# Fitting a helical minibinder to an aromatic patch on an Lcl C-terminal domain

Exposed aromatic rings pose a mixed chemical problem. Their faces are greasy, tyrosine adds a polar tip, and any charged neighbours need either water or a partner. The Lcl C-terminal domain-containing protein of Polaribacter filamentus presents such a site, with tyrosines, a phenylalanine and lysines carried largely on loops. Here a 92-residue minibinder has to meet that irregular surface with side chains projecting from helices.

The target sequence is: MKQLLLIPMLFFCYLGMGQSSIIGTPITIGNLLVAQKDFPTTLTWYKATDACTALGDGWRLPTAEELNTIYKNQTIIGGFNYPGSGSYWSSTVGKKDSPWQQNFENGVQTTNYYKFYAFFVRAVRDKD

The starting binder is: GEEELEAEVEAKYEEFLRLWDERVNLKNQIAALGVDADEDPEISALLDKIYEYDDKEYASKDNKEKIEYYDIMISAVKQAIELIKELLAALQ

The predicted pose of the binder on its target:
């Protein structure tokens, strides 16, 4: 069962796949555009950053503050892989070079996980 | 080919992360006894090596290099695990 998760990470790391399908019709929350869907697998922090940049057009990881806004608006945004059950990466780096993540099950943000942990990713961009 | 090397990089990552989680579990067990394993100088040096090679793995564009870097990280985390087990045994 759990070994099946290994294959999706490798497949997604071969960039370019799923770019337009995850942006879709972005959701507007204040001055933020939120991609319609998560990336299809969890990604390590460096890979999450690269995957968002590869979308082009100013798409990026949300900051920790923006991620909390996404968390609070989950029902409006939708398209989460495991709503309420997984953690999401932010672009905000905290102490000991560990990025902030947010657990979408309980809303808690921490820097307890080093960059090589793989978490879910939702891309954002400024509305411009 | 390159596809096989990419699969091997992924397999090494998964092996490393499993070992890292085992180390975290042992760290939490010994922390319940009042000892912070990460403060041990030998363990701390192994963690520093792991963080250094994580950065090198990300910066590399060569899958053979990435495999070598993961092997170094795997060896270091295995050593850290054994040191924590020794500390736990000593507290009993």
């Amino acid at each position: 069962m759990k070994q099946l998760l290994l294959i999706p990470m490798l497949f997604f790391c071969y960039l370019g796949m799923g770019q337009s399908s995850i942006i879709g019709t972005p959701i507007t929350i204040g001055n933020l555009l939120v991609a319609q869907k998560d990336f299809p697998t969890t990604l390590t922090w460096y890979k999450a950053t690269d995957a968002c940049t590869a979308l082009g057009d100013g798409w990026r990881l949300p900051t920790a503050e923006e991620l909390n806004t996404i968390y609070k608006n989950q029902t409006i945004i939708g398209g989460f892989n495991y709503p309420g059950s997984g953690s999401y990466w932010s672009s905000t780096v905290g102490k000991k070079d560990s990025p902030w993540q947010q657990n979408f099950e309980n809303g808690v943000q921490t820097t307890n996980y080093y960059k090589f942990y793989a978490f879910f990713v939702r891309a954002v961009r400024d509305k411009d | 080919g390159e596809e096989e090397l990419e699969a091997e990089v992924e397999a090494k990552y998964e092996e490393f992360l499993r070992l890292w989680d085992e180390r975290v579990n042992l760290k939490n067990q010994i922390a319940a006894l009042g000892v912070d394993a990460d403060e041990d100088p030998e363990i701390s040096a192994l963690l520093d090596k792991i963080y250094e090679y994580d950065d090198k793995e990300y910066a590399s564009k060569d899958n053979k290099e990435k495999i070598e870097y993961y092997d170094i990280m795997i060896s270091a985390v295995k050593q850290a695990i054994e040191l924590i087990k020794e500390l736990l045994a000593a507290l009993q």

All the structures, and every verdict on whether binding improves, weakens or holds, are computed rather than measured. Each round makes a mutation in the parent, meaning the best binder so far.

## Round 1: W20M

Binder W20, on helix 1, lies against target F116 and Y117 and hydrogen-bonds to the latter. Compared with the parent, W20M is predicted to reduce affinity. Methionine keeps only F116, and binder D21 also loses its bond to target Y117. New contacts elsewhere, including a salt bridge from binder D48 to target K96, apparently cannot replace an indole broad enough to span both rings.

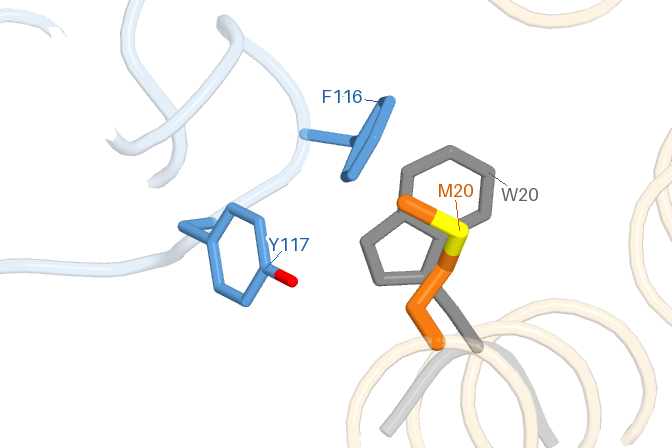
W20M beside target F116 and Y117, with the old side chain gray, the new one orange and target residues blue. Each close-up shows one of several predicted models, with close polar atoms joined by dashes; some don't hold up in repeat predictions, and the text doesn't count them.

## Round 2: Y51F

On helix 2, binder Y51 rests on target Y114, and Y51F removes just its hydroxyl. The mutant is predicted to underperform the parent. Phenylalanine touches target Y114 and F116, but the binder shifts, so that its Y13 leaves the F116 side chain and its W20 loses the bond to target Y117. The hydroxyl may help set the ring's position, though it has no evident bonding partner.

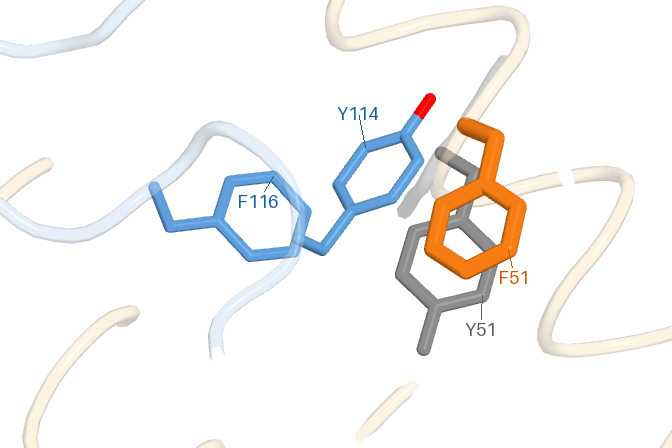
Y51F with target Y114 and F116.

## Round 3: D21A

Binder D21, on helix 1, hydrogen-bonds to target Y117. Following D21A, the modelled complex shows impaired binding. Alanine makes no lasting contact, and the binder slips, losing the packing of its Y13 against target F116 and its L17 against target Y117. The carboxylate probably helps hold this helix in register.

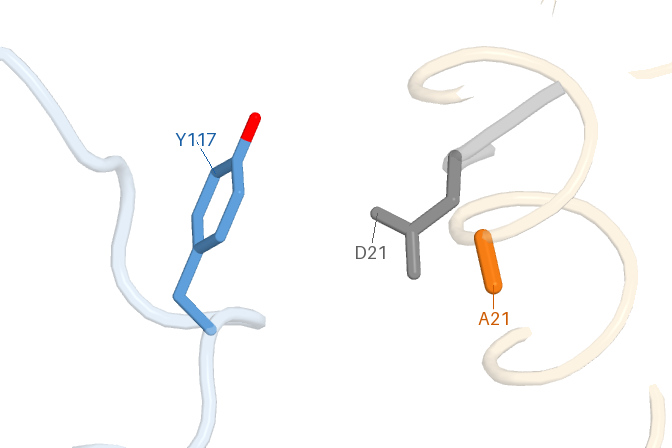
D21A with target Y117.

## Round 4: E10R

Binder E10, early in helix 1, only grazes target M9 and K47. The charge reversal E10R is expected to lower affinity relative to the parent. Arginine finds no stable partner, and binder Y13 leaves target T44, although binder D48 gains a salt bridge to target K96. A positive charge near target K47 might be unwelcome, but the contacts offer no clear explanation.

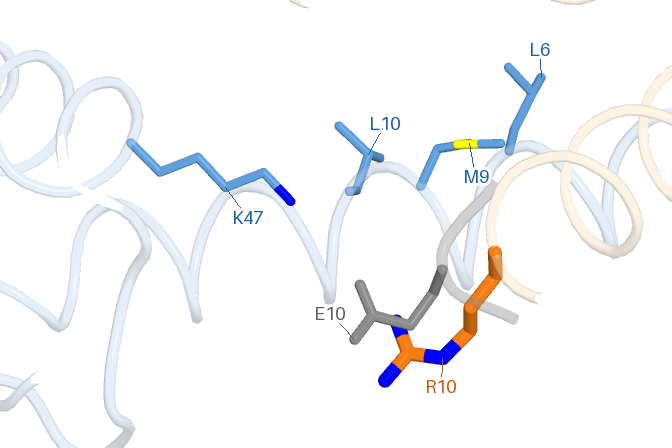
E10R with target L6, M9, L10 and K47.

## Round 5: Y58P

Binder Y58, on helix 2, leans on target Y46 and D50 and hydrogen-bonds to that aspartate. With Y58P, the binder falls far behind the parent in predicted binding. Proline holds neither partner, and the binder moves, bringing its W20 and V24 to target N112 while its Y13 loses packing against target T44 and F116. Lacking an amide hydrogen, proline probably disturbs the helix as well as removing the aromatic contact.

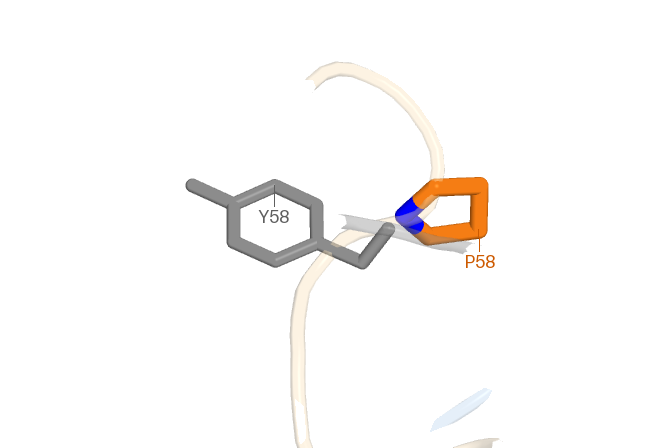
Y58P, with the parent binder superimposed on the mutant's placement.

## Round 6: Y58H

The parent is still the starting design, with its Y58 against target Y46 and D50. After Y58H, the complex shows improved binding in the prediction. Histidine stays on Y46 and gives up D50, hydrogen bond included. That suggests Y46 is the useful partner and a compact ring fits beside it more comfortably. Y58H is carried forward.

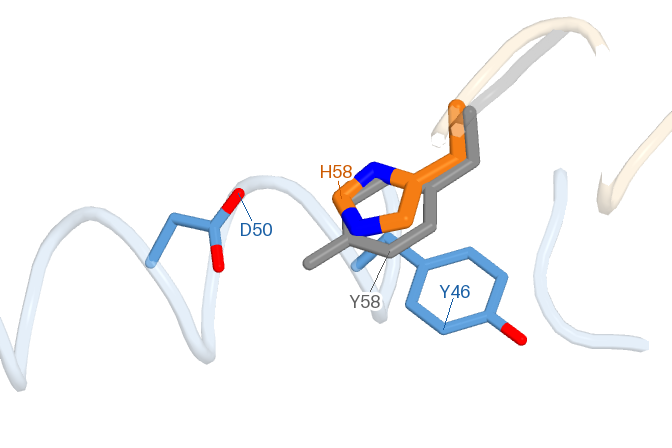
Y58H with target Y46 and D50.

## Round 7: F16Y

Binder F16, on helix 1, meets the ring of target F116. Against the new parent, F16Y is predicted to reduce affinity sharply. The binder can no longer be placed on the target with confidence, so there are no new contacts to interpret. Plausibly the added hydroxyl enters a nonpolar space where it sheds water without finding a partner.

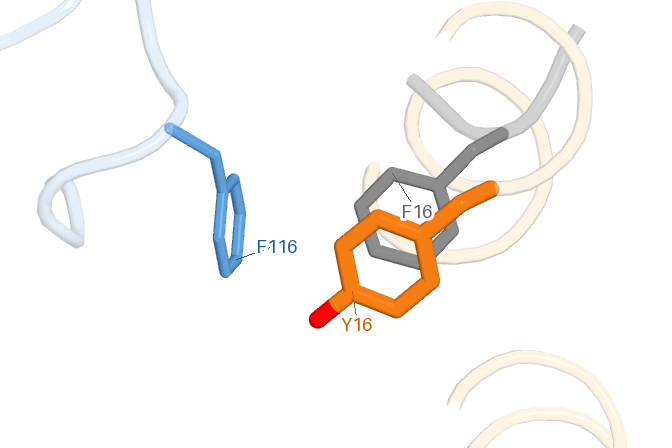
F16Y with target F116.

## Round 8: Y51F

Binder Y51, in contact with target Y114, again loses its hydroxyl, now with H58 present. The Y51F binder is computed to fall well short of the parent. Phenylalanine still touches Y114, so the contacts do not explain the loss. Taken with round 2, it suggests that tyrosine's polar tip matters in both backgrounds.

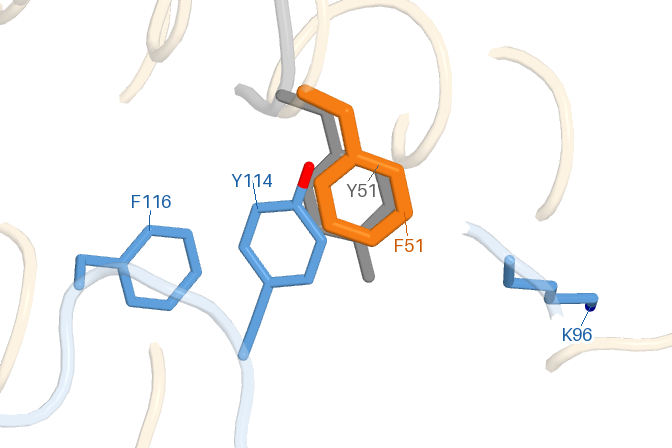
Y51F with target K96, Y114 and F116.

## Round 9: Y13T

Binder Y13 reaches from helix 1 to target T44 and F116, hydrogen-bonding to the F116 backbone. Following Y13T, predicted binding is severely impaired, and no reliable arrangement of the complex emerges. Threonine has a hydroxyl too, but it likely sits too close to the helix to reach the target backbone, and the ring's packing surface is gone.

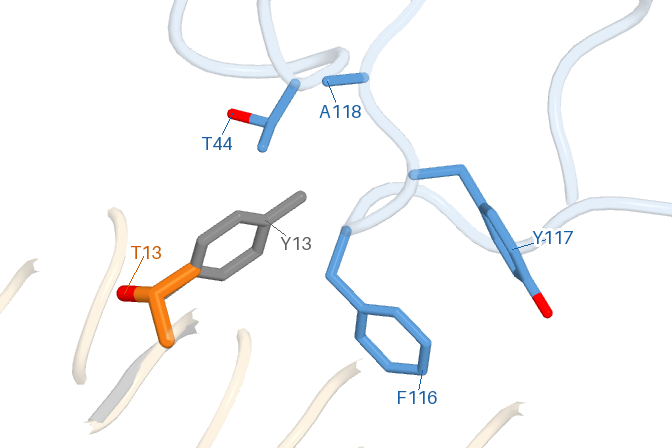
Y13T overlaid on the parent's placement, with target T44, F116, Y117 and A118.

## Round 10: H58W

Binder H58 sits against target Y46. Relative to the parent, H58W is predicted to cost a great deal of affinity. Tryptophan keeps Y46 and extends to target K47 and D50, so it actually touches more of the target. Among the aromatics tried here, the predictions worsen from histidine to tyrosine to tryptophan, which suggests that extra bulk is hard to accommodate.

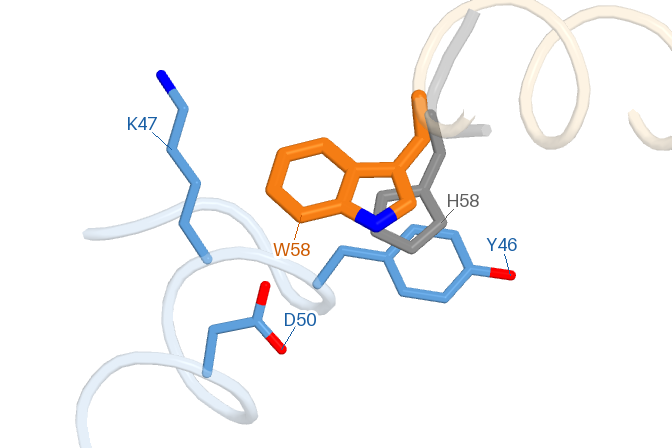
H58W with target Y46, K47 and D50.

## Round 11: D21M

Binder D21 offers its carboxylate to target Y117, and D21M substitutes a flexible, nonpolar chain. This binder is expected to bind less well than the parent. Methionine lies against Y117 without the hydrogen bond, and binder Y13 loses its packing with target F116, as it did with D21A. Simple contact seems a poor substitute for a directional bond.

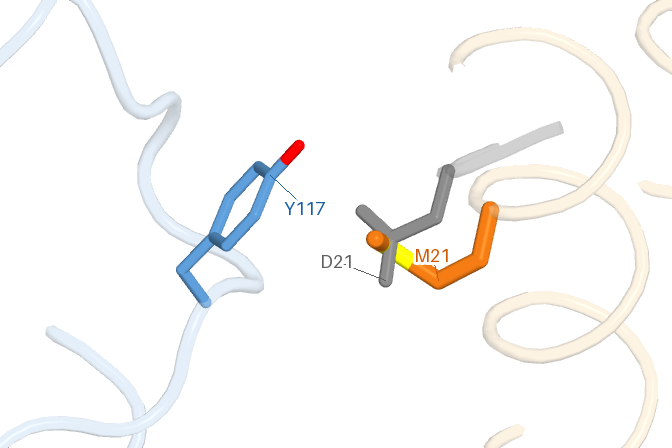
D21M with target Y117.

## Round 12: W20I

Binder W20 spans target F116 and Y117, with a hydrogen bond to the tyrosine. Once W20I is made, the complex shows much weaker computed binding. The binder's position becomes uncertain. Isoleucine is hydrophobic but short and branched, and it probably lacks the reach and flat face that the indole supplies, along with its hydrogen-bond donor.

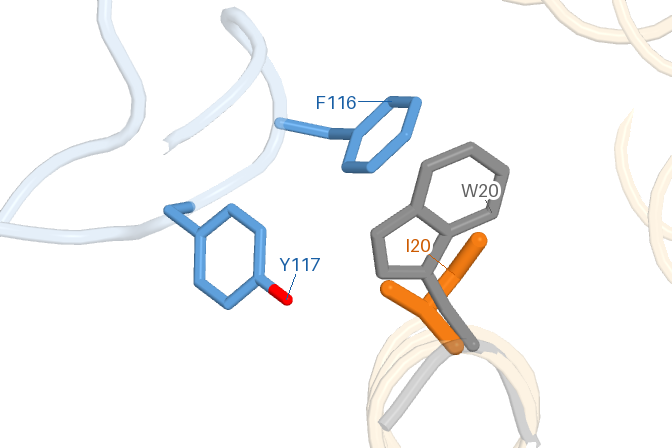
W20I overlaid on the parent's placement, with target F116 and Y117.

## Round 13: D55V

Binder D55, on helix 2, hydrogen-bonds to target Y46. D55V is predicted to weaken affinity compared with the parent. Valine has no persistent contact, and helix 1 adjusts: binder L17 gains target F116 and a backbone bond to target Y117, binder W20 bonds to the target N112 backbone, and binder Y13 leaves target T44. These gains apparently do not repay the lost polar link to Y46.

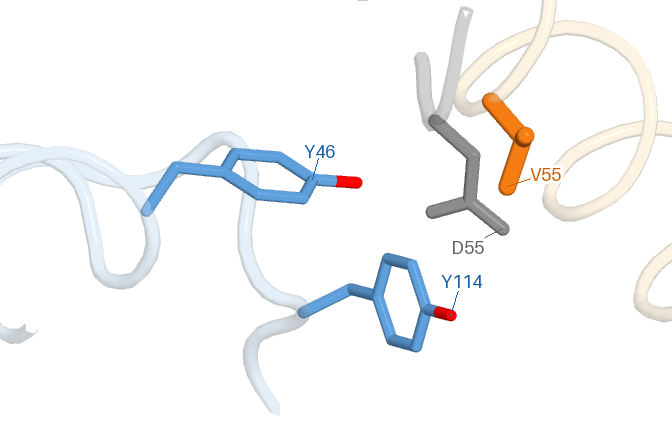
D55V with target Y46 and Y114.

## Round 14: Y51W

Binder Y51 lies on target Y114, and Y51W enlarges its ring. The mutant is predicted to trail the parent by a wide margin. Tryptophan retains Y114 and also touches target K96, so no missing contact accounts for the result. Perhaps the indole's shape suits this space less well than a phenol does.

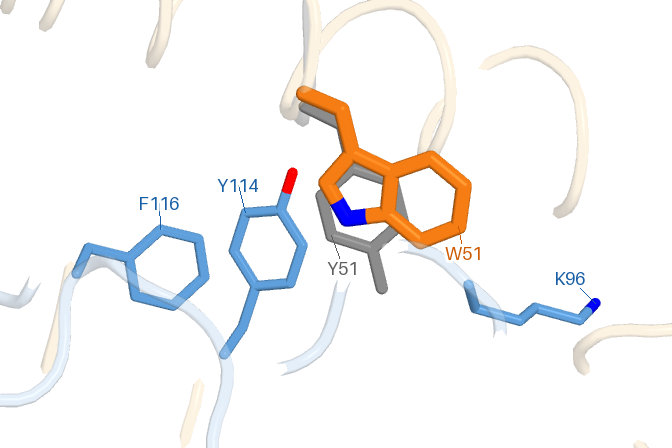
Y51W with target K96, Y114 and F116.

## Round 15: Y51Q

Y51Q replaces the same binder ring, the neighbour of target Y114, with a flexible amide. Following this mutation, the modelled complex binds far less well. Glutamine still reaches Y114, but binder Y13 loses its packing against target F116. Since phenylalanine, tryptophan and glutamine all fall short, the position seems to favor tyrosine's particular combination of ring size and hydroxyl.

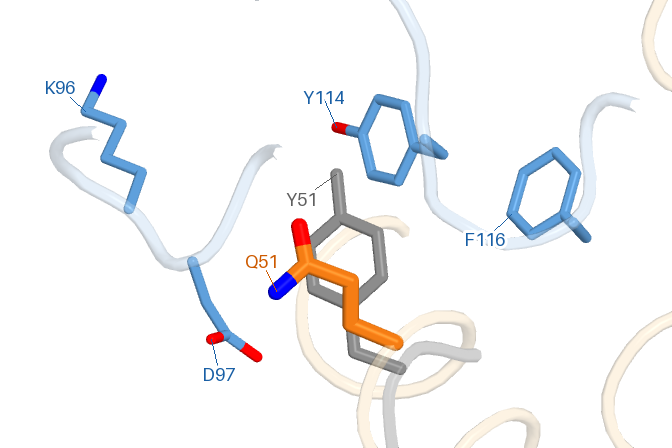
Y51Q with target K96, D97, Y114 and F116.

## Round 16: D54A

Binder D54, on helix 2, holds a charged side chain against target F116. Compared with the parent, D54A is predicted to enhance affinity. Alanine nestles against target Y114 and F116, and its backbone hydrogen-bonds to target Y46. On helix 1, binder L17 gains target F116, while binder W20 bonds to the backbone of target N112 and binder V24 touches that residue. Binder Y13 gives up its packing with target T44 and F116.

Burying a carboxylate against a phenyl ring is costly, and a small, helix-favoring alanine likely removes that cost and lets the surfaces settle together. D54A joins Y58H in the parent.

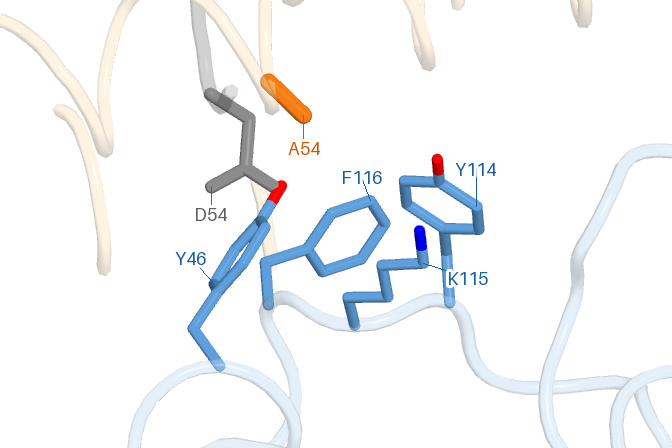
D54A with target Y46, Y114, K115 and F116.

## Round 17: F16L

In this parent, binder F16 still touches target F116. The binder with F16L roughly matches the parent in predicted binding. Leucine keeps the contact, while binder W20 gains target Y113 and binder Y51 loses target F116. Alongside F16Y, tested in an earlier parent, this suggests that nonpolar character matters more here than aromaticity. The parent keeps F16.

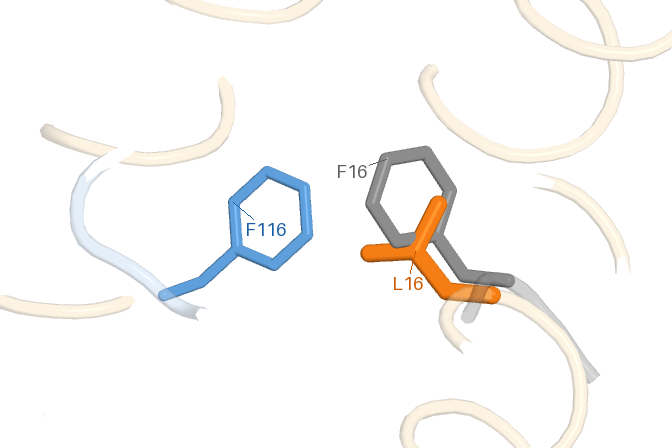
F16L with target F116.

## Round 18: A59K

Binder A59, on helix 2, makes no sustained contact with the target. After A59K, computed binding is essentially unchanged. Lysine finds no partner either and presumably stays in solvent, even though it is next to binder H58. The mutation is not carried forward.

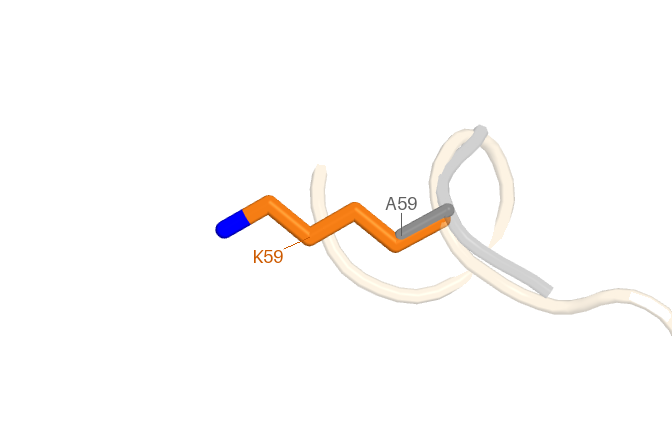
A59K, with no target residue near enough to be drawn.

## Round 19: W20V

Binder W20 now hydrogen-bonds to the backbone of target N112 while covering target F116 and Y117. W20V is predicted to reduce affinity greatly relative to the parent. Valine touches only F116, and the binder adopts a different orientation. As with methionine and isoleucine, a smaller hydrophobe seems unable to bridge this stretch of loop.

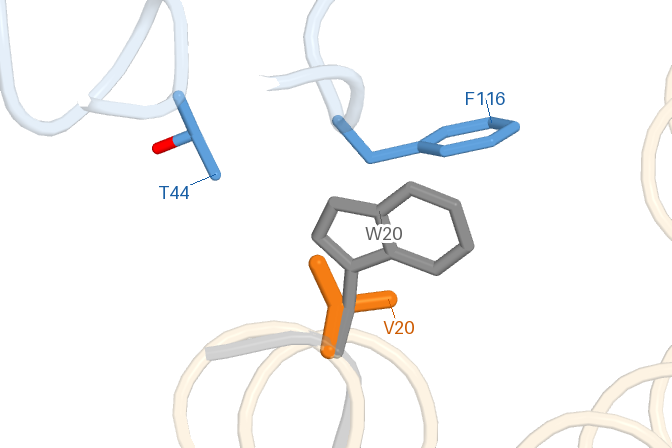
W20V with target T44 and F116, the parent binder superimposed on the mutant's placement.

## The design with D54A and Y58H

The best design of the run carries D54A and Y58H: GEEELEAEVEAKYEEFLRLWDERVNLKNQIAALGVDADEDPEISALLDKIYEYADKEHASKDNKEKIEYYDIMISAVKQAIELIKELLAALQ

It is predicted to bind far better than the starting design, and its interface is modelled with confidence.

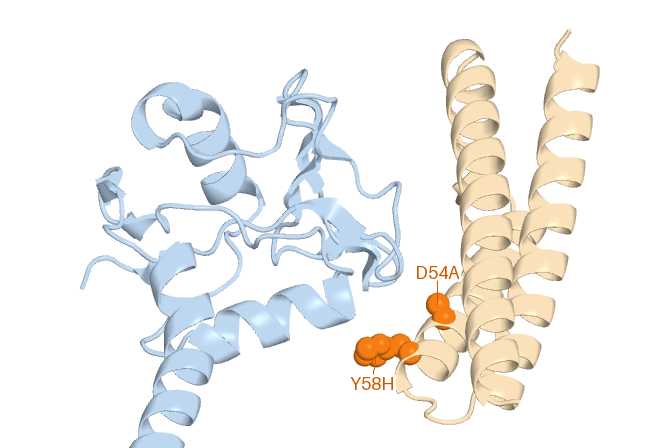
The whole final complex, with the target pale blue, the binder pale orange and the mutated side chains A54 and H58 as orange spheres.

## What this target wants from a binder

The predictions favor a nonpolar enclosure for target F116, supplied by binder F16, L17, W20, A54 and the ring of Y51. Binder position 20 does best with tryptophan, which both covers rings and donates a hydrogen bond, and position 51 with tyrosine. Position 16 accepts phenylalanine or leucine, while position 54 prefers a small, neutral alanine to aspartate.

Around that core, they favor well-placed polar groups: binder Y13 reaching the target F116 backbone, binder D21 bonding to target Y117, and binder D55 bonding to target Y46 and Y114. A compact histidine at binder position 58 suits target Y46. At the rim, binder E39 and D48 form salt bridges with target K95 and K96 respectively, and binder K27 and S44 bond to target N112 and K96, although no mutation tests their worth.

The predictions argue against shrinking binder Y13 or W20, replacing Y51, adding a hydroxyl at 16, making 21 or 55 nonpolar, putting arginine at 10, or placing proline or tryptophan at 58. Touching more of the target is no guarantee of better predicted binding. What the models favor is close nonpolar contact with the target's rings, with carboxylates placed where they have a tyrosine or lysine to pair with.